Client: What surface does this minibinder cover?

Consultant: It lies across strands, loops and helical residues of a Streptomyces DUF6461 domain-containing protein, where hydrophobic side chains sit among charged ones. The structures and outcomes I describe are predictions, and real binding may differ.

Client: The target sequence is: MPSEAWSWAVDSQFPSFCLVFARSKTIESVMAAFGADPGAAVSMTRMESLSAFPEVDVDNLLRVGTVDGWVFCYEDRNLLGITGRVRKELSRECETISIYKGGDGMRTFEHMEGGRTIEFFEPRRHLDVQGEGPYIISNLVRGKLAAASPGMLGMTALGLALTEHFGLQLDRELLEGPLLTVPA

The 63-residue starting binder is: MITEAERLKVLGRSLAASSDNPDEVKKYFKEAGFGDFEDIDEDADEIAIQKLMDYLKARFIED

Predicted starting complex, target first:
Amino acid sequence: MPSEAWSWAVDSQFPSFCLVFARSKTIESVMAAFGADPGAAVSMTRMESLSAFPEVDVDNLLRVGTVDGWVFCYEDRNLLGITGRVRKELSRECETISIYKGGDGMRTFEHMEGGRTIEFFEPRRHLDVQGEGPYIISNLVRGKLAAASPGMLGMTALGLALTEHFGLQLDRELLEGPLLTVPA
Amino acid sequence: MITEAERLKVLGRSLAASSDNPDEVKKYFKEAGFGDFEDIDEDADEIAIQKLMDYLKARFIED
């Protein structure tokens, strides 16, 4: 089920999200970079966190966990992880990647290190890449879409590229299960 | 905690990454009085911000 690890990203039950990974960071440092207080974190499932929004009167809840040496921060309803302040602070001393799916139809991928953008693009067939390079993920996405049937989505190709290059997989069960959840 | 100015910055940056003509996105920011989309002041006029966001969504996303 390797391709199914990322299948949730194109599923209708995830209509929008912002997901950031930071390599070799602690959960607490990632929360701090988002401006959250680690002491306020509570373990919740995704359904519990979505139910909590009306009661906690906050703009955002961050869902934070780990996978294979990366800390990830997932947002169902906001885009704090790709704001200029957070993305530059988070990537200052480590490698980061971000995946954004906006309810308005926006889809972006960004790879950063040292506060600098390595590559930034919309995952699609005719993508254009910004950044200092090297353009490893964008070239993998191009190759996968070129080799696939015409129906393959750019986000699906992105998931395959992240698995291939970083060994990075985030499956739906982990994302929906209990994760540290903190207001931001 | 995310201001409308921050949302506009993200929108402009994302559209420039996905547009066939990134200079067109930057042009609309200049015409609205913002300069570069990364330089938007946190206390910028919220009405102007909303007007530009609505225009950009209509121009670049509804297509």
């Amino acid at each position: 089920m390797p391709s199914e690890a990322w299948s949730w990203a194109v599923d209708s039950q995830f209509p929008s999200f912002c997901l950031v990974f930071a390599r070799s960071k602690t959960i607490e440092s990632v929360m701090a970079a988002f401006g959250a207080d680690p002491g306020a974190a509570v373990s919740m499932t995704r359904m519990e966190s979505l139910s909590a929004f009306p009661e906690v009167d906050v703009d955002n809840l961050l869902r934070v966990g780990t996978v294979d040496g990366w800390v990830f921060c997932y947002e169902d309803r906001n885009l704090l992880g790709i704001t200029g302040r957070v993305r530059k602070e988070l990537s200052r001393e480590c490698e980061t990647i971000s995946i954004y799916k906006g309810g308005d139809g926006m889809r972006t991928f960004e790879h950063m290190e040292g506060g600098r953008t390595i590559e930034f693009f919309e995952p699609r067939r005719h993508l254009d890449v910004q950044g200092e390079g090297p353009y490893i993920i964008s070239n993998l996405v191009r190759g996968k879409l070129a080799a696939a049937s015409p129906g393959m989505l750019g986000m699906t190709a992105l998931g395959l590229a992240l698995t291939e290059h970083f060994g990075l997989q985030l499956d739906r069960e982990l994302l929906e299960g209990p994760l540290l959840t903190v207001p931001a | 905690m995310i201001t409308e100015a921050e949302r506009l910055k993200v929108l402009g940056r994302s559209l420039a990454a996905s547009s066939d003509n990134p200079d067109e996105v930057k042009k609309y920011f200049k015409e609205a009085g913002f300069g570069d989309f990364e330089d938007i002041d946190e206390d910028a006029d919220e009405i102007a911000i909303q007007k530009l966001m609505d225009y950009l969504k209509a121009r670049f996303i509804e297509d």

How do they meet?

Consultant: Mostly through the binder's first helix and its flanking loops, with a contribution from the third helix. This is our initial template, meaning the best design so far, to which each set of changes is made.

Client: What is the expected outcome of p.Met1Gly + p.Arg13Asn?

Consultant: Binding is likely much impaired. In the template, Met1 only grazes target Asp59, but first-helix Arg13 forms a salt bridge with target Glu110, hydrogen-bonds to Thr117 and rests against Arg87 and Phe120. Short, neutral asparagine probably cannot do that work, though the design has no reliable placement to inspect.

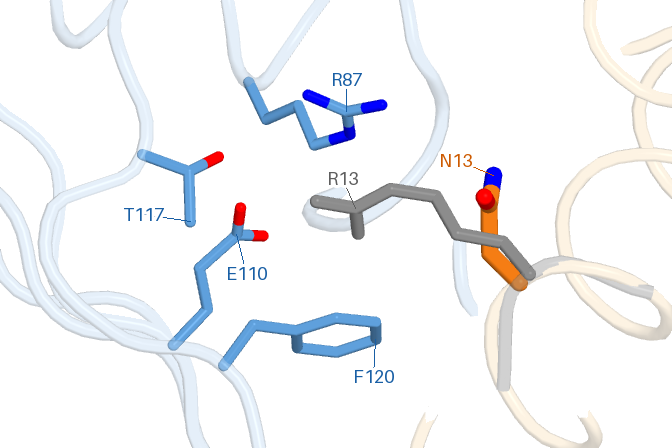
The p.Arg13Asn change overlaid on the template pose, with the old side chain gray, the new one orange, and target Arg87, Glu110, Thr117 and Phe120 blue. These views use one predicted model apiece and draw its polar contacts as dashes; the text counts only contacts that most of the models share.

Client: With p.Ile2Phe + p.Arg7His + p.Leu15Phe + p.Ala17Gln, is binding tightened or loosened?

Consultant: Greatly loosened, the prediction suggests. Binder Ile2 normally sits against target Asn78, Leu79 and Leu80. Along the first helix, Arg7 hydrogen-bonds to target Asn78, while Leu15 and Ala17 meet target Met106 and Phe120 respectively. Enlarging three packing residues may crowd the interface, but the new arrangement is uncertain.

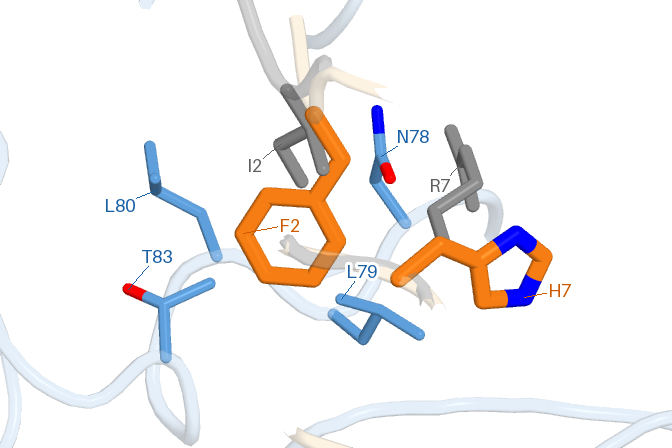
The p.Ile2Phe + p.Arg7His changes overlaid on the template pose near target Asn78, Leu79 and Leu80.

Client: Is p.Arg13Glu + p.Ser18Lys a gain, a loss or neutral?

Consultant: A large predicted loss, with no dependable pose. Reversing the charge at binder position 13 would put an acid beside target Glu110, inviting repulsion. Ser18, at the helix's end, nestles against target Glu122 and has a backbone hydrogen bond with Arg124; lysine may be too long there.

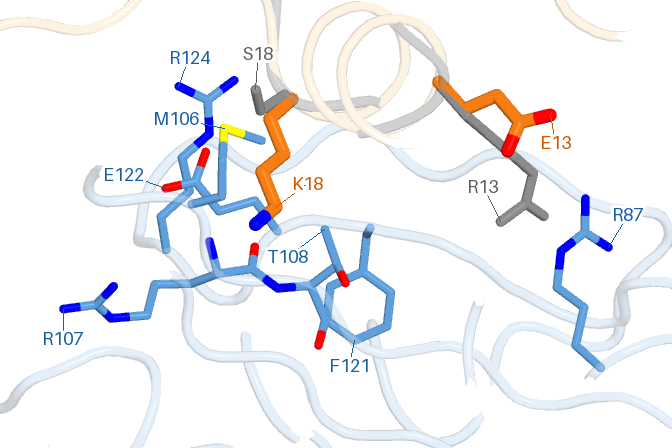
The p.Arg13Glu + p.Ser18Lys changes overlaid on the template pose near target Arg87, Glu122 and Arg124.

Client: Where does p.Ile2Lys + p.Ser18Ala belong: stronger binder, weaker binder or no change?

Consultant: A much weaker binder, as modelled. Lysine would bring charge against the target's Leu79 and Leu80, and alanine removes a hydroxyl near target Glu122. Either could matter, and the complex is too uncertain to say which.

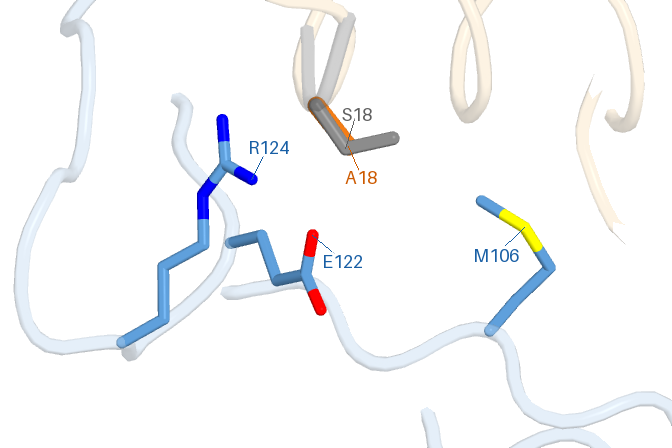
The p.Ser18Ala change overlaid on the template pose near target Met106, Glu122 and Arg124.

Client: How would you categorise p.Glu6Val + p.Ser14Ala + p.Leu15Trp + p.Asp20Asn?

Consultant: Predicted to be strongly affinity-reducing. In the template, Glu6 brushes target Thr83 and Gly84, Ser14 and Leu15 both touch target Met106, and loop residue Asp20 pairs with target Arg124. Tryptophan's bulk or the missing charge at position 20 might be responsible, but no trustworthy new contacts emerge.

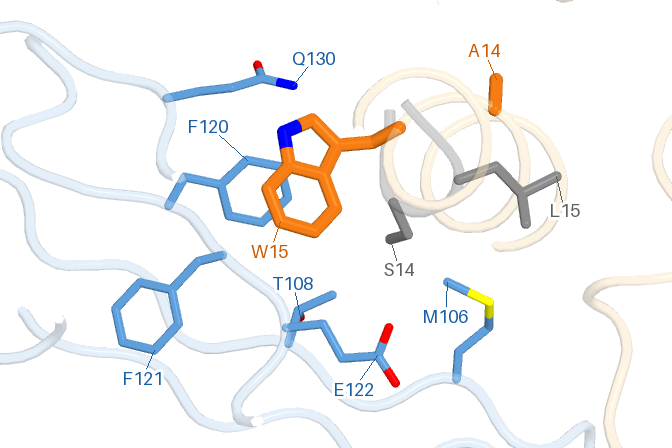
The p.Ser14Ala + p.Leu15Trp changes overlaid on the template pose near target Met106, Thr108 and Phe120.

Client: After p.Glu6Gln + p.Leu15Tyr, does it bind more or less avidly?

Consultant: Far less avidly, by prediction, and its position is unresolved. Every aromatic replacement of binder Leu15 so far accompanies a setback, hinting that leucine fits target Met106 better, though other changes always come along.

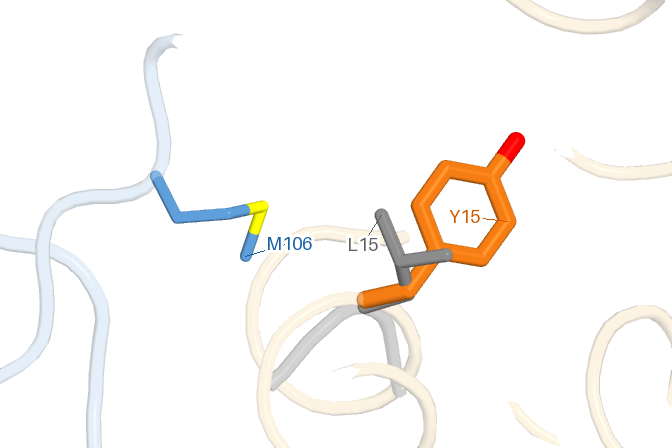
The p.Leu15Tyr change overlaid on the template pose beside target Met106.

Client: What should I expect from p.Ile2Asn + p.Glu6Gln?

Consultant: Expect binding to be severely impaired. No convincing complex forms in the prediction. Polar asparagine plausibly suits the target's leucines poorly, although removing the charge at binder position 6 may also contribute.

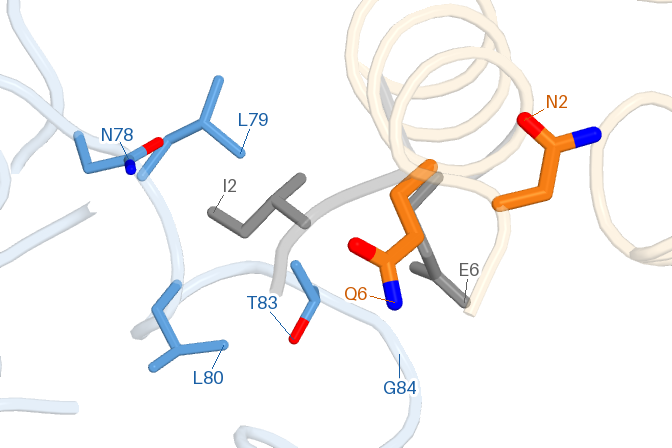
The p.Ile2Asn + p.Glu6Gln changes overlaid on the template pose near target Leu79, Leu80 and Thr83.

Client: Does p.Ile2Val + p.Glu6Asp tighten or loosen binding?

Consultant: It tightens it, as modelled, and becomes the template. Val2 gives up target Asn78 but keeps hydrophobic contact with Leu79 and Leu80. Binder Asp6 now sits against target Thr83 and forms a salt bridge with Arg85, so the shorter acid seems better placed. Binder Met1 gains a backbone hydrogen bond to that arginine too. Some contacts disappear, including the bridge from Asp20 to target Arg124.

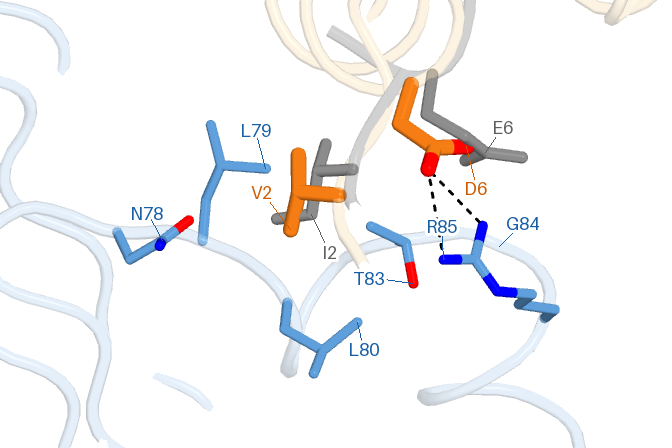
The p.Ile2Val + p.Glu6Asp changes with target Leu79, Leu80, Thr83 and Arg85.

Client: Gain, loss or neutral for p.Arg13Lys + p.Ser18Asn?

Consultant: A heavy computed loss, without a credible pose. Lysine keeps the charge but lacks arginine's flat guanidinium group, which may be what suits target Glu110 and Phe120. Alternatively, asparagine may fit poorly where Ser18 meets target Glu122 and, in this template, Arg125.

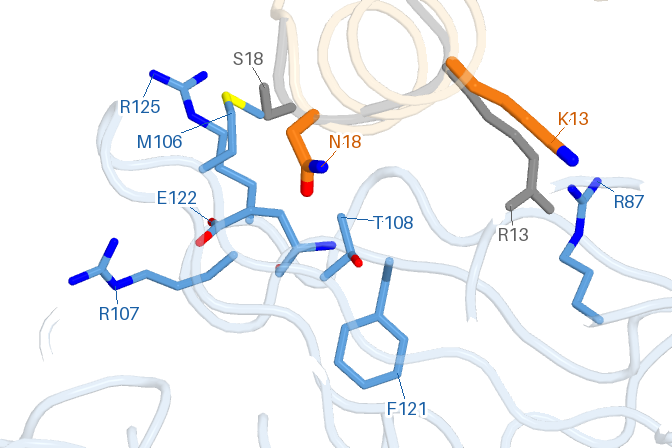
The p.Arg13Lys + p.Ser18Asn changes overlaid on the template pose near target Arg87, Glu122 and Arg125.

Client: Does p.Lys9Glu + p.Ala17Val make a stronger binder, a weaker one or neither?

Consultant: A stronger predicted binder, and the new template. First-helix Lys9 has no stable partner, whereas glutamate pairs with target Arg87 and hydrogen-bonds to the backbone of Gly84. Binder Val17 extends alanine's contact with target Phe120 to Phe121 and Gln130, adding a backbone hydrogen bond with Arg124. Complementary charge and fuller packing may both help.

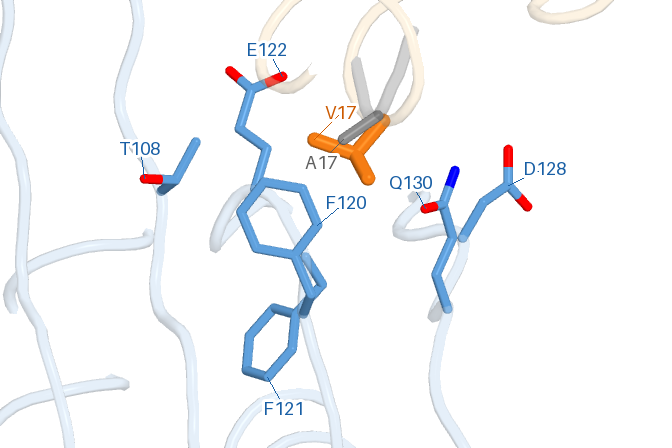
The p.Ala17Val change with target Phe120, Phe121 and Gln130.

Client: Which affinity category fits p.Glu9Asp + p.Leu11Arg?

Consultant: Sharply affinity-reducing, as computed. Asp9 loses both the bridge to target Arg87 and the hydrogen bond to Gly84, probably for lack of reach. Binder Leu11 hardly meets target Asp104; arginine pairs with it and touches target Met106, while binder Ile61 loses its contact with that aspartate. A new salt bridge does not guarantee a better design.

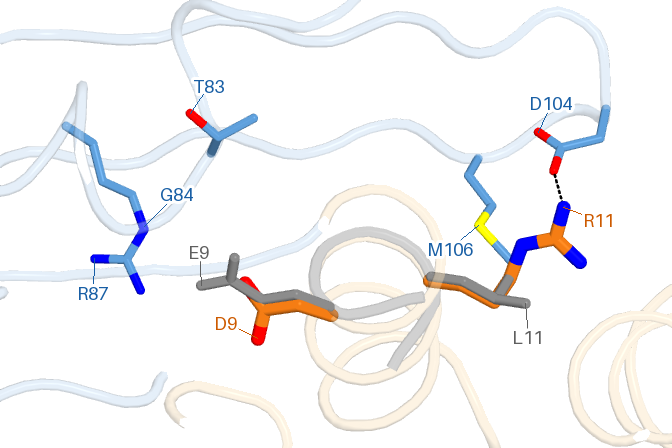
The p.Glu9Asp + p.Leu11Arg changes with target Gly84, Arg87, Asp104 and Met106.

Client: Is binding more or less avid after p.Asp6Tyr + p.Ser14Tyr?

Consultant: Much less avid, the prediction says. Tyr14 reaches beyond target Met106 to Arg107, Thr108 and Glu122. However, binder Tyr6, though still against target Thr83, cannot form the salt bridge to Arg85. The binder's Met1 contacts and Glu9 salt bridge also vanish. Those losses may outweigh the added packing.

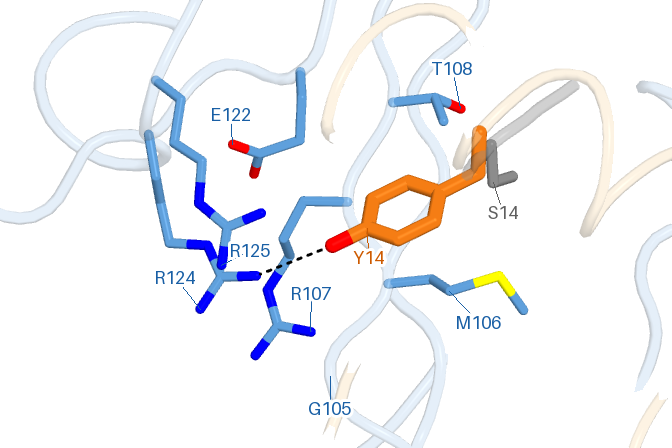
The p.Ser14Tyr change with target Met106, Arg107, Thr108 and Glu122.

Client: What is the outlook for p.Val10Trp + p.Ala16Lys?

Consultant: Predicted binding is greatly impaired. Mid-helix Val10 lies against target Leu79, Ile82 and Tyr100; tryptophan trades Leu79 for Thr108. Binder Lys16, like the alanine it replaces, only skims the surface, and Ile61 loses target Asp104. The large ring may fit less snugly, but the contacts do not clearly explain so large a drop.

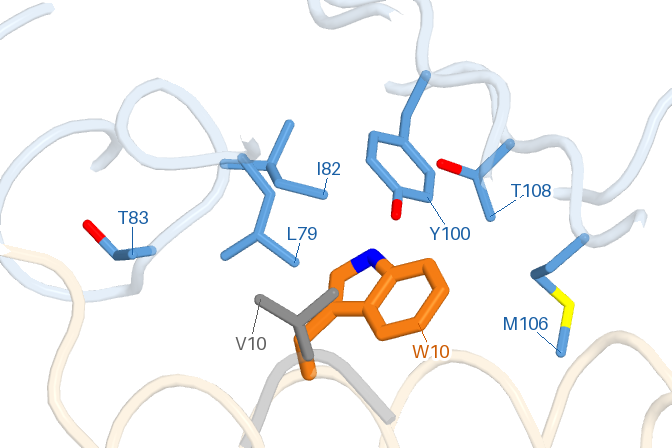
The p.Val10Trp change with target Leu79, Ile82, Tyr100 and Thr108.

Client: Tightened or loosened with p.Met1His + p.Arg7Lys + p.Phe37Tyr + p.Lys57Tyr?

Consultant: Tightened, by the look of the prediction, so all four enter the template. His1 keeps the backbone hydrogen bond to target Arg85 but loses packing against Asp59. Binder position 7 goes from glancing contacts to a salt bridge with target Asp57. Of the previously unengaged binder positions, loop residue Tyr37 just brushes target Gln130, while third-helix Tyr57 rests against and hydrogen-bonds to target Asp104, taking over from binder Ile61. No single change can be credited.

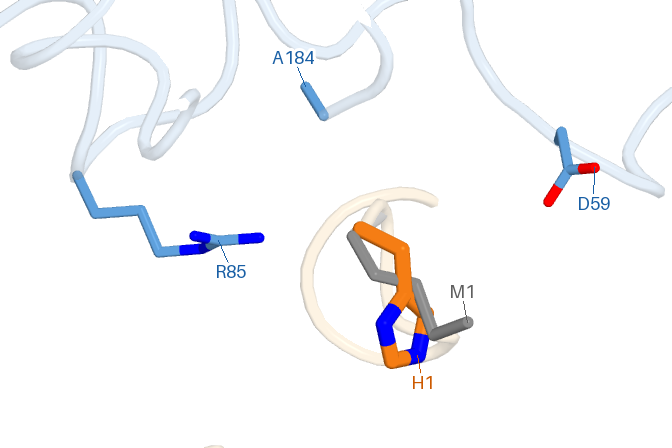
The p.Met1His change with target Asp59, Arg85 and Ala184.

Client: How would you label p.Ser14Gln + p.Asp63Gly?

Consultant: About neutral for predicted binding, so the template stays. Gln14 adds target Tyr100 and Thr108 to serine's Met106 contact, while binder Val10 shifts from target Tyr100 to Thr83, so packing may be partly redistributed. The binder's terminal residue 63 has no lasting contact either way.

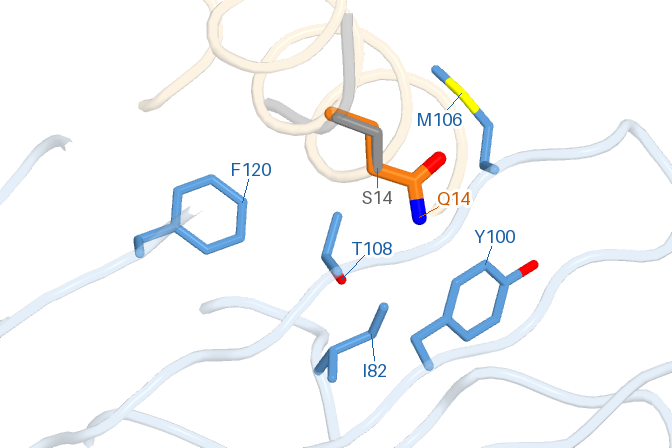
The p.Ser14Gln change with target Tyr100, Met106 and Thr108.

Client: And p.Ser14Gln + p.Asp20Gly: stronger, weaker or no change?

Consultant: A stronger binder, as predicted, and both changes are kept. Gln14 again spans target Tyr100, Met106 and Thr108. Gly20 removes an acid that sits near target Asp128 and no longer has a salt bridge. Binder Glu38 also gains a bridge to target Arg87, while Leu15 leaves target Met106. Since Gln14 gives no clear gain alongside Gly63, relief of repulsion at position 20 is a plausible explanation, as is altered loop flexibility.

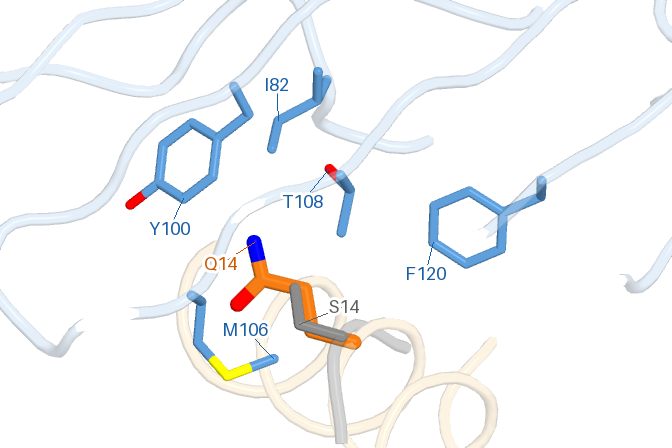
The p.Ser14Gln change with target Ile82, Tyr100, Met106, Thr108 and Phe120.

Client: Which design is best overall?

Consultant: That one, with a confidently modelled interface and far better predicted binding than the start. Its sequence is: HVTEADKLEVLGRQLAVSSGNPDEVKKYFKEAGFGDYEDIDEDADEIAIQKLMDYLYARFIED

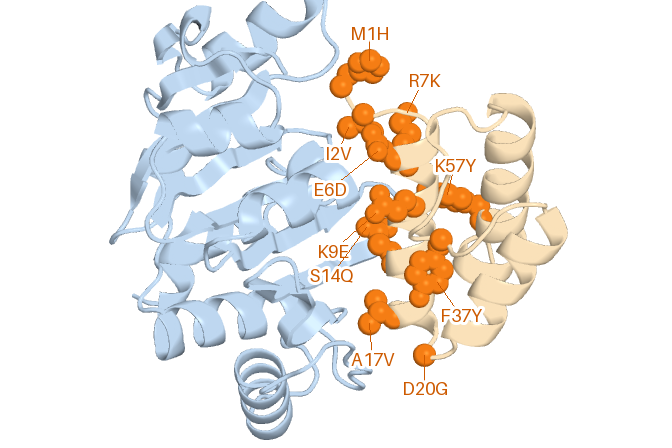
The final complex, with the target pale blue, the binder pale orange, and side chains that differ from the start as orange spheres.

Client: So what does this target want from a binder?

Consultant: The predictions favor a helix and adjoining loop carrying compact hydrophobic residues: Val2 against target Leu79 and Leu80, Val10 against target Leu79 and Ile82, and Val17 against target Phe120 and Phe121. They also favor charges of suitable reach: Asp6 for target Arg85, Glu9 and Glu38 for target Arg87, and Arg13 for target Glu110. His1, Gln14 and a small Ser18 extend the binder's contact surface, with Tyr57 meeting target Asp104.

They lean against polar residues at binder position 2, aromatics at 2, 6, 10 or 15, a shorter acid at 9, replacing Arg13 or Ser18, and leaving an unpaired acid near target Asp128. Because every design combines changes, each of these preferences remains an inference.